The starting design is a helical minibinder of 73 residues, modelled against an ABC transporter ATPase from a Chitinophagaceae bacterium, or possibly one domain of that protein. All structures and binding effects described here come from computation, and none from laboratory measurement.

Target sequence: MKTENWKAELPQGFSTESRVWIYQANRQLNESETNQLKEKLDIFCDEWMSHGRPVKGWAKILFNQFIVFISDDTQDRLCGSAVDNSIRFIKEIENQFELSLLDRMMMAFLVNDHIKVYPVNKINQALENGLINEDTLYFNNTVTTKSSLENNWIMKLKESWLAKKINLPKMI

Starting binder sequence: MSEEFQEKAKELAFLLAFQRSEVEIGEQARDLAQFLRQNPEYVDFVELIVDMIPDQPQKPAVKALLAEVRAAQ

The two are predicted to dock like this:
């Protein structure tokens, strides 16, 4: 898994201010699940409506673990019901694939080419036990725009907002 | 960690992160605040969780409510 190749999958012709939603799965999806999910995402985006008009939308699974939605609503802002429909779709995916996709208290890291997920209350313990360190790549799901997704999604833990709010080991 | 805390904190984090309605966020924030008044050891952790959420219009009101809870300790 290469962190520098994923940006090529992002949609062309979307504003840098396009809205982004990231849904982190509690486990990686296998190839069969990923293929099924890709088809369902394509169908959802084809049918996604706001104010009775098609949404300029894009959705893909990245790293077999993150469902990413992007909408360029800079010319026609999404209504609340359009956002609600995307969340309803995510809940249907949770049920169909037996996944958790809505837990924002789970933090994802890239460890030895594998994504490892820890509850936020276990991050200091993971640091103390050497499971992660300040240079470990962290998936910063707080990004909300296409530009911040491109520039600030995957970053070293020490450079992230998370590091500023947790107790790093004293020996650093 | 209390299962009750985890359920309440996870729900607030979801509502904030996906910019749900002001009413839904407010109701959950007040419910969590009531829990925190009886369980003050979780206040620092909730503040961390809220800080991890992208900036959005309801976040300041939630942070203000948490500050009131802390001050009342």
């Amino acid at each position: 898994m290469k962190t520098e190749n994923w940006k090529a999958e992002l949609p062309q012709g979307f504003s840098t201010e396009s809205r982004v939603w990231i849904y982190q799965a509690n486990r990686q999806l296998n190839e069969s699940e990923t293929n099924q999910l890709k088809e369902k995402l394509d169908i959802f985006c084809d049918e996604w409506m706001s104010h009775g008009r098609p949404v300029k939308g894009w959705a893909k699974i990245l790293f077999n673990q993150f469902i990413v939605f992007i909408s360029d609503d800079t010319q026609d802002r999404l209504c609340g019901s359009a956002v609600d429909n995307s969340i309803r779709f995510i809940k249907e995916i949770e049920n169909q694939f037996e996944l958790s996709l809505l837990d924002r208290m789970m933090m994802a890291f890239l460890v030895n080419d594998h994504i490892k997920v820890y509850p936020v209350n276990k991050i200091n313990q993971a640091l103390e036990n050497g499971l992660i360190n300040e240079d470990t790549l962290y998936f910063n799901n707080t990004v909300t725009t296409k530009s911040s997704l491109e520039n600030n999604w995957i970053m070293k833990l020490k450079e992230s907002w998370l590091a500023k709010k947790i107790n790093l080991p004293k020996m650093i | 960690m209390s299962e009750e805390f985890q359920e309440k904190a996870k729900e607030l984090a979801f509502l904030l992160a996906f910019q749900r309605s002001e009413v839904e966020i407010g109701e959950q924030a007040r419910d969590l605040a009531q829990f925190l008044r009886q369980n003050p050891e979780y206040v620092d952790f909730v503040e961390l969780i809220v800080d991890m959420i992208p900036d959005q219009p309801q976040k300041p009101a939630v942070k203000a409510l948490l500050a009131e809870v802390r001050a009342a300790q």

The binder lays its first and third helices, and the loops that follow them, against the target. Helix 1 runs along target residues L102 to M105 and reaches the target's W21, Y23 and I87. Helix 3 covers the target's M105, M107, V120 and W161. Salt bridges join binder K10 to target D103, binder R20 to target D84, and binder D51 to target K165. Every mutation below is in the binder, and each mutant is compared with the parent sequence, the best design up to that point.

We begin with F14M+R20Y. F14, in helix 1, rests against the target's I87 and L102, while R20, in the following loop, pairs with target D84 and touches I87. The mutant is predicted to bind more weakly. It has no reliable modelled placement, so its contacts are unknown. Tyrosine cannot replace the charge of arginine, and methionine lacks the flat ring of phenylalanine, so either change could be responsible.

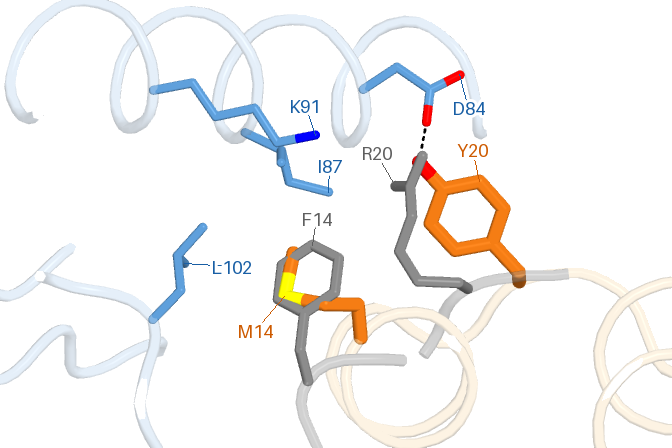
F14M+R20Y near target D84, I87 and L102, with old side chains in gray, new ones in orange and target residues in blue. Here and below, any dashes link polar atoms that lie close in one sampled model; the text goes by what most predictions agree on, which may be fewer bonds.

F18E+R20Y combines the same loop mutation with a change at F18, whose helix 1 ring sits among the target's W21, Y23, I87, L102 and R104. Predicted affinity decreases, and the model cannot settle on a bound arrangement. A carboxylate would shed water to enter this largely nonpolar site, a plausible cost on top of losing the R20 salt bridge.

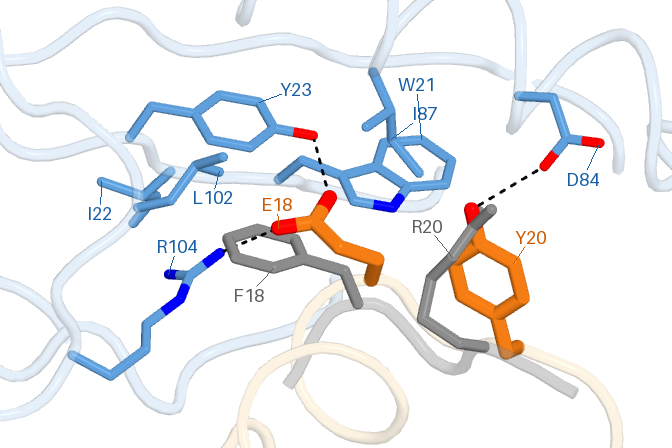
F18E+R20Y with target W21, Y23, D84, I87, L102 and R104.

In A13V+F14W, two neighbors in helix 1 grow larger. A13 lies against target R104, and F14 against target I87 and L102. The calculation disfavors the pair and leaves its position uncertain. Crowding is one possibility, and valine is also a poorer helix former than alanine.

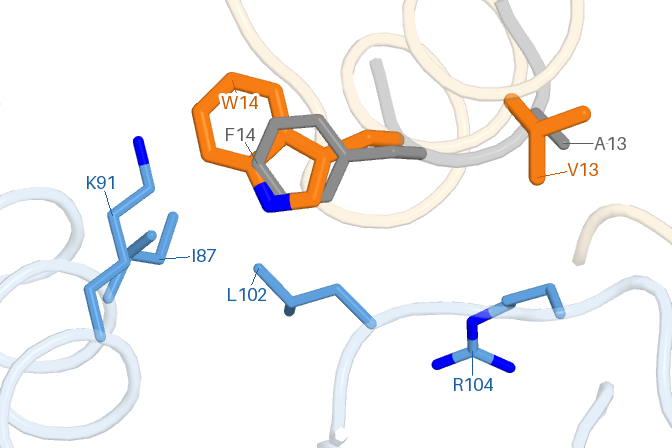
A13V+F14W beside target I87, K91, L102 and R104.

A13V+F45P joins that valine to a mutation in helix 3, where F45 touches the target's M105, V120 and N121. This is predicted to impair binding, with no dependable complex to inspect. Proline lacks a backbone amide hydrogen and may distort the helix, although the valine could equally be at fault.

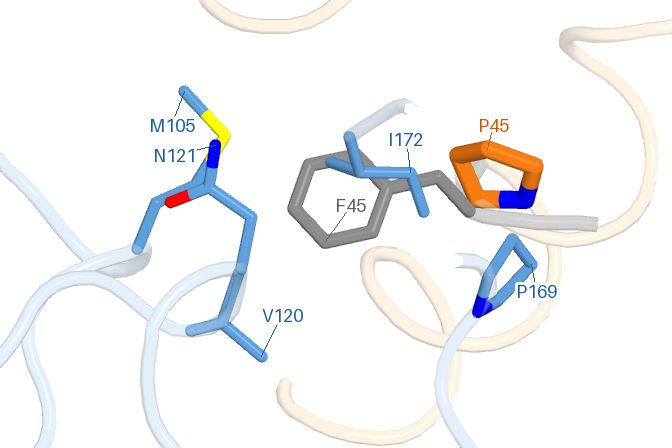
F45P with target M105, V120 and N121.

Next comes A13H+L48Y, replacing the alanine beside target R104 and a helix 3 leucine that meets target V120, K165 and I166. Predicted binding is weaker, and the geometry is unresolved. Both new rings need more room than the side chains they replace. The results so far suggest that position 13 prefers to stay small, but it has never changed alone.

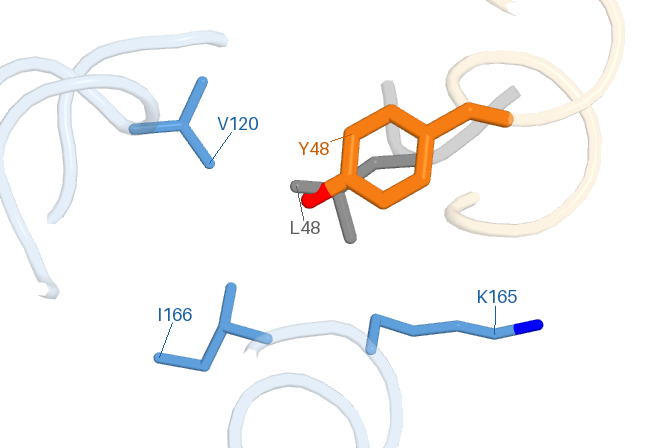
L48Y near target V120, K165 and I166.

F45M+P54K alters the ring that touches target M105, V120 and N121, together with a loop proline lying against target T142 and T144. Predicted affinity is about the same. M45 keeps only the V120 contact, and K54 just grazes the threonines. The bridge from binder K10 to target D103 disappears, as does the contact of binder M52 with target V120. These losses do not explain the unchanged outcome, and the parent sequence stays.

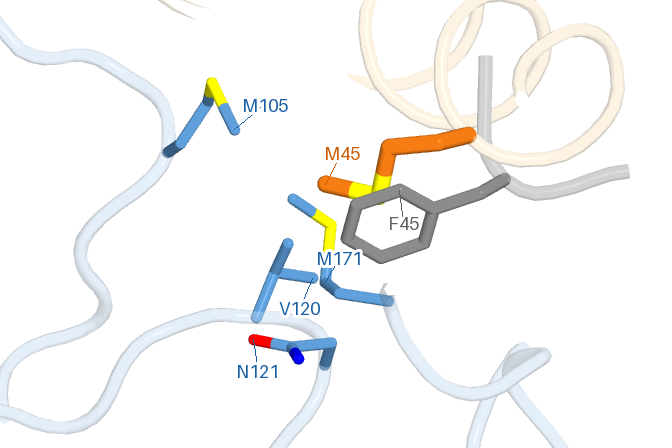
F45M with target M105, V120, N121 and M171.

R20A+P54E changes two loops, removing the arginine paired with target D84 and the proline next to target T142 and T144. The mutant is predicted to bind much more weakly, and no trustworthy structure emerges. Alanine cannot form the salt bridge, while glutamate adds charge and loosens a backbone that proline restrains. Their effects cannot be separated here.

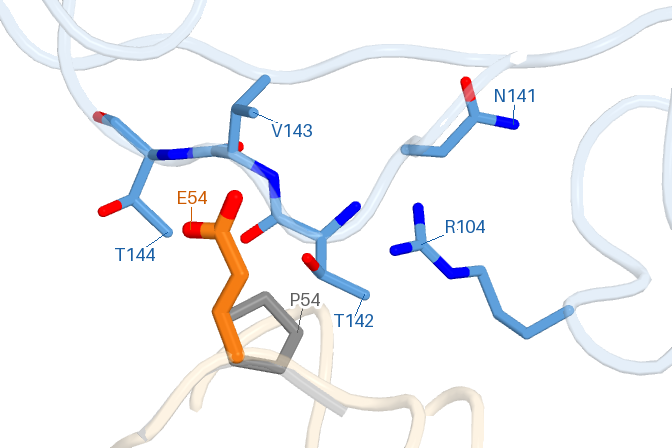
P54E laid onto the parent's pose, near target R104 and N141 to T144.

K10A is a single mutation in helix 1. The lysine forms a salt bridge with target D103 and also touches target M105. Predicted affinity decreases, and the binder's placement becomes uncertain. Since alanine suits a helix well, the likely cost is the loss of the long, charged side chain. The bridge alone may not explain it, because F45M+P54K loses that bridge with no net penalty.

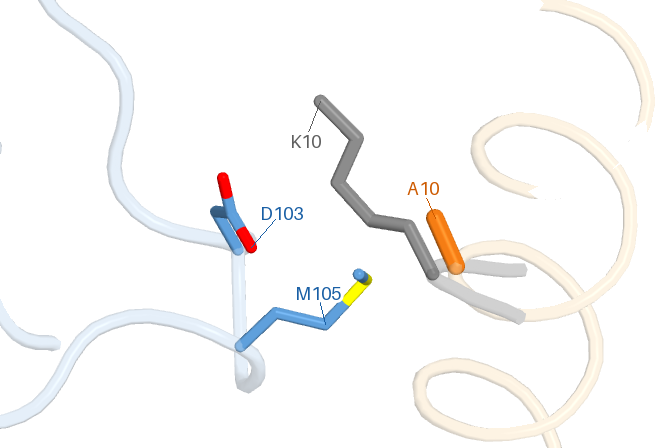
K10A beside target D103 and M105.

Q19N+R20P acts on the loop after helix 1. Binder Q19 only brushes target R19, whereas binder R20 engages target D84 and I87. The calculation strongly disfavors this mutant and finds no convincing way to dock it. Proline removes the positive charge and may reshape the loop, though a contribution from asparagine remains possible.

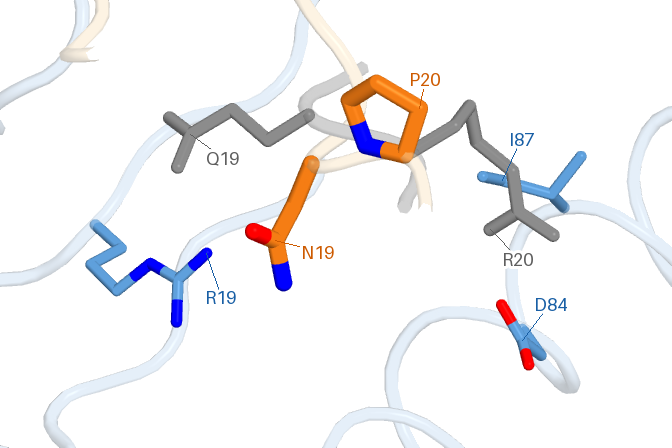
Q19N+R20P overlaid on the parent's pose, with target R19, D84 and I87.

Consider now F18Y+R30E. The first mutation adds a hydroxyl to the ring among target W21, Y23, I87, L102 and R104. The second reverses a charge in helix 2, where R30 has no consistent contact with the target. The mutant is predicted to bind more tightly and becomes the parent sequence. Y18 retains target Y23, I87 and L102 but loses W21 and R104. E30 still has no steady partner, and binder M52 gains a contact with target M105. These contacts offer no clear explanation, and neither mutation can take the credit alone.

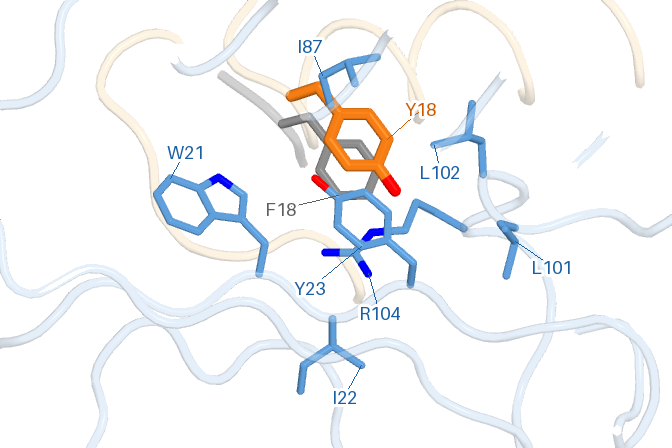
F18Y among target W21, I22, Y23, I87, L102 and R104.

I49E puts an acid in place of a helix 3 isoleucine that rests on target M105. Predicted affinity falls sharply, and the model gives no reliable complex. This change is isolated, so position 49 clearly matters to the prediction. The probable reason is that a charge is poorly accommodated against the nonpolar surface of methionine.

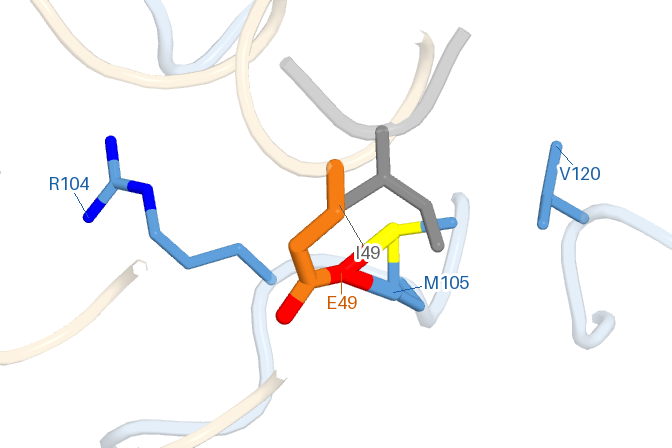
I49E near target R104, M105 and V120.

A9F+L48V enlarges one side chain and shortens another. A9, in helix 1, touches target M105, and L48 in this parent touches target V120 and W161. The pair is predicted to impair binding severely, leaving the bound geometry in doubt. Phenylalanine may not fit where a methyl group sat, and valine may give poorer reach and helix stability than leucine.

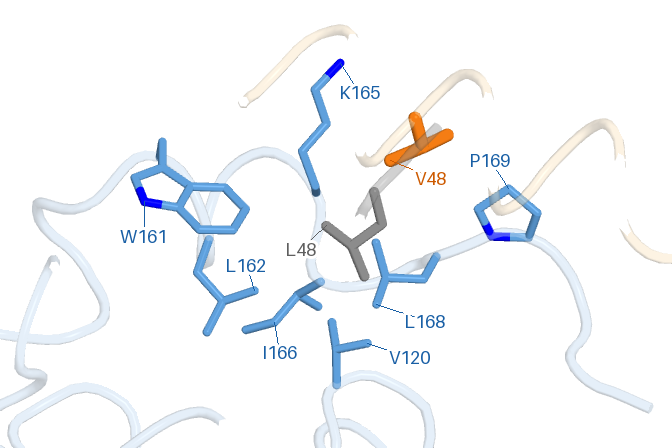
L48V with target V120, W161, K165 and I166.

I53Q makes a loop residue after helix 3 polar. The isoleucine lies against target R104. Predicted affinity increases greatly, and the mutation is carried forward. Q53 keeps that contact and adds hydrogen bonds to both the backbone and the side chain of R104. An amide can donate and accept hydrogen bonds, which isoleucine's side chain cannot, and this probably underlies the gain.

The surroundings adjust too. Binder Y18 regains target R104, binder Q19 hydrogen-bonds to target R19, and binder M52 reaches target M106. Binder M1, F14 and P54 lose contact with target N121, K91 and T142, respectively.

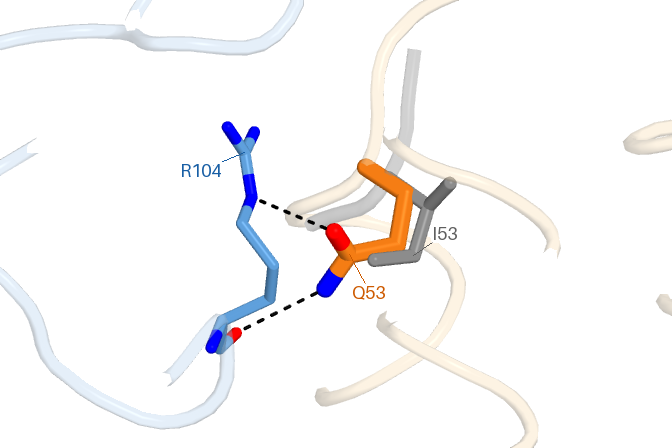
I53Q beside target R104.

In R20M+P54E, the arginine is still paired with target D84, while the proline now only skims target R104 and N141 to T144. The mutant is predicted to bind far more weakly and cannot be placed with confidence. Methionine offers length without charge. Every replacement of R20 has been disfavored, which points to its salt bridge, but each comes with a second mutation, and P54E appears in two of the largest losses.

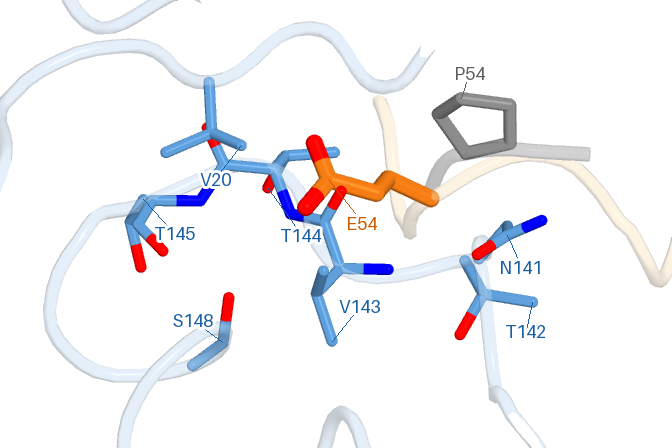
P54E superimposed on the parent's pose, near target N141 to T145.

F14Y+D55E makes two conservative changes. F14 contacts target I87 and L102, and the loop residue D55 forms a backbone-to-backbone hydrogen bond with target T142. The pair is predicted to improve binding and enters the parent sequence. Y14 keeps only L102, and E55 gives up the hydrogen bond, lightly touching T142 and T144. Binder P54 now settles against both threonines, and binder Y18 hydrogen-bonds to the backbone of target I22. The links from binder Q19 to target R19 and from binder M52 to target M106 are lost. A small reseating may explain the gain, which cannot be assigned to either mutation.

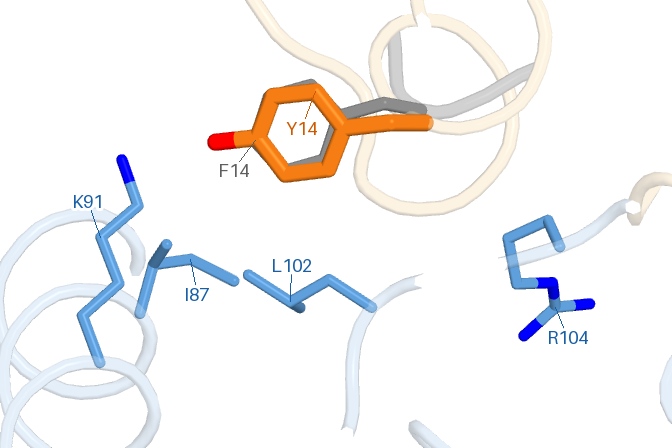
F14Y with target I87, K91, L102 and R104.

Q53I restores isoleucine where glutamine hydrogen-bonds to the backbone and side chain of target R104. Predicted affinity drops steeply. I53 still touches R104, but the hydrogen bonds are gone. Binder A13, Y18 and F45 also lose their links to target R104, I22 and M105, respectively. New contacts from binder Y14 to target K91, including a hydrogen bond, and from binder M1 to target N121 do not compensate. The reversal supports the inference that polar pairing at position 53 matters, so glutamine stays.

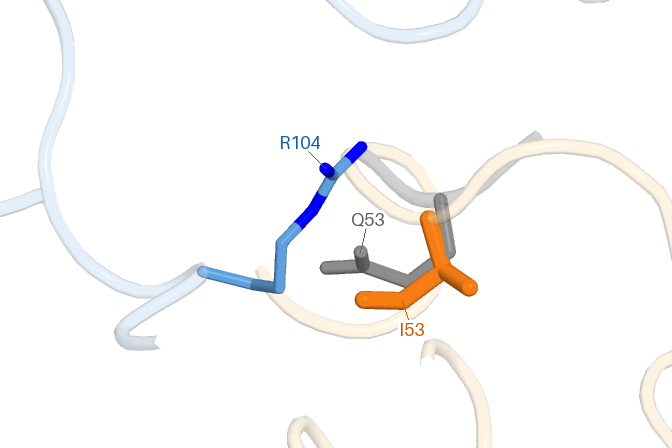
Q53I next to target R104.

F45N replaces the helix 3 ring against target M105, V120 and N121 with a small amide. Predicted binding is essentially unchanged, and the parent sequence is kept. N45 trades those partners for target M171, while binder M1 touches target N121. Together with the methionine mutant, this suggests that position 45 does not need an aromatic ring, despite its visible contacts.

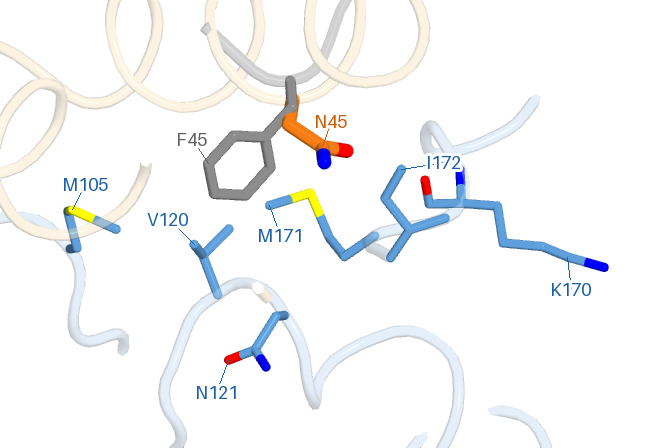
F45N near target M105, V120, N121 and M171.

The best design overall carries F14Y+F18Y+R30E+I53Q+D55E. It is predicted to bind much more tightly than the starting design, and its interface is modelled with confidence.

Final binder sequence: MSEEFQEKAKELAYLLAYQRSEVEIGEQAEDLAQFLRQNPEYVDFVELIVDMQPEQPQKPAVKALLAEVRAAQ

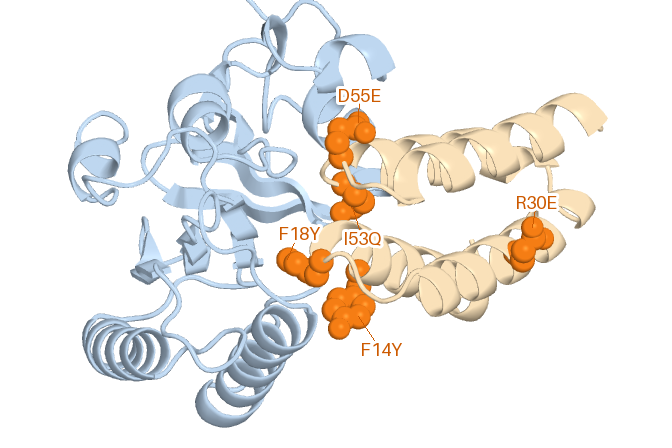
The whole final complex, with the target in pale blue, the binder in pale orange and side chains that differ from the start as orange spheres.

For this target, the predictions favor a nonpolar contact surface with well-placed polar partners. The clearest preferences come from single mutations: glutamine at binder position 53 to hydrogen-bond with target R104, a hydrophobic residue at 49 against target M105 and V120, and lysine at 10 beside target D103.

Paired mutations give more tentative support to arginine at binder position 20 for target D84, small residues at 9 and 13, and leucine at 48. Tyrosines suit binder positions 14 and 18 around target L102, with Y18 also hydrogen-bonding to target R104 and the I22 backbone. Binder M52 and D51 complete the modelled interface near target W161 and K165, though neither is tested, and position 45 is comparatively tolerant.

The calculation argues against a charge at binder position 49, isoleucine at 53 and alanine at 10. With less certainty, it also disfavors acids at 18 or 54, extra bulk at 9, 13 or 48, proline within helix 3, and loss of the positive charge at 20.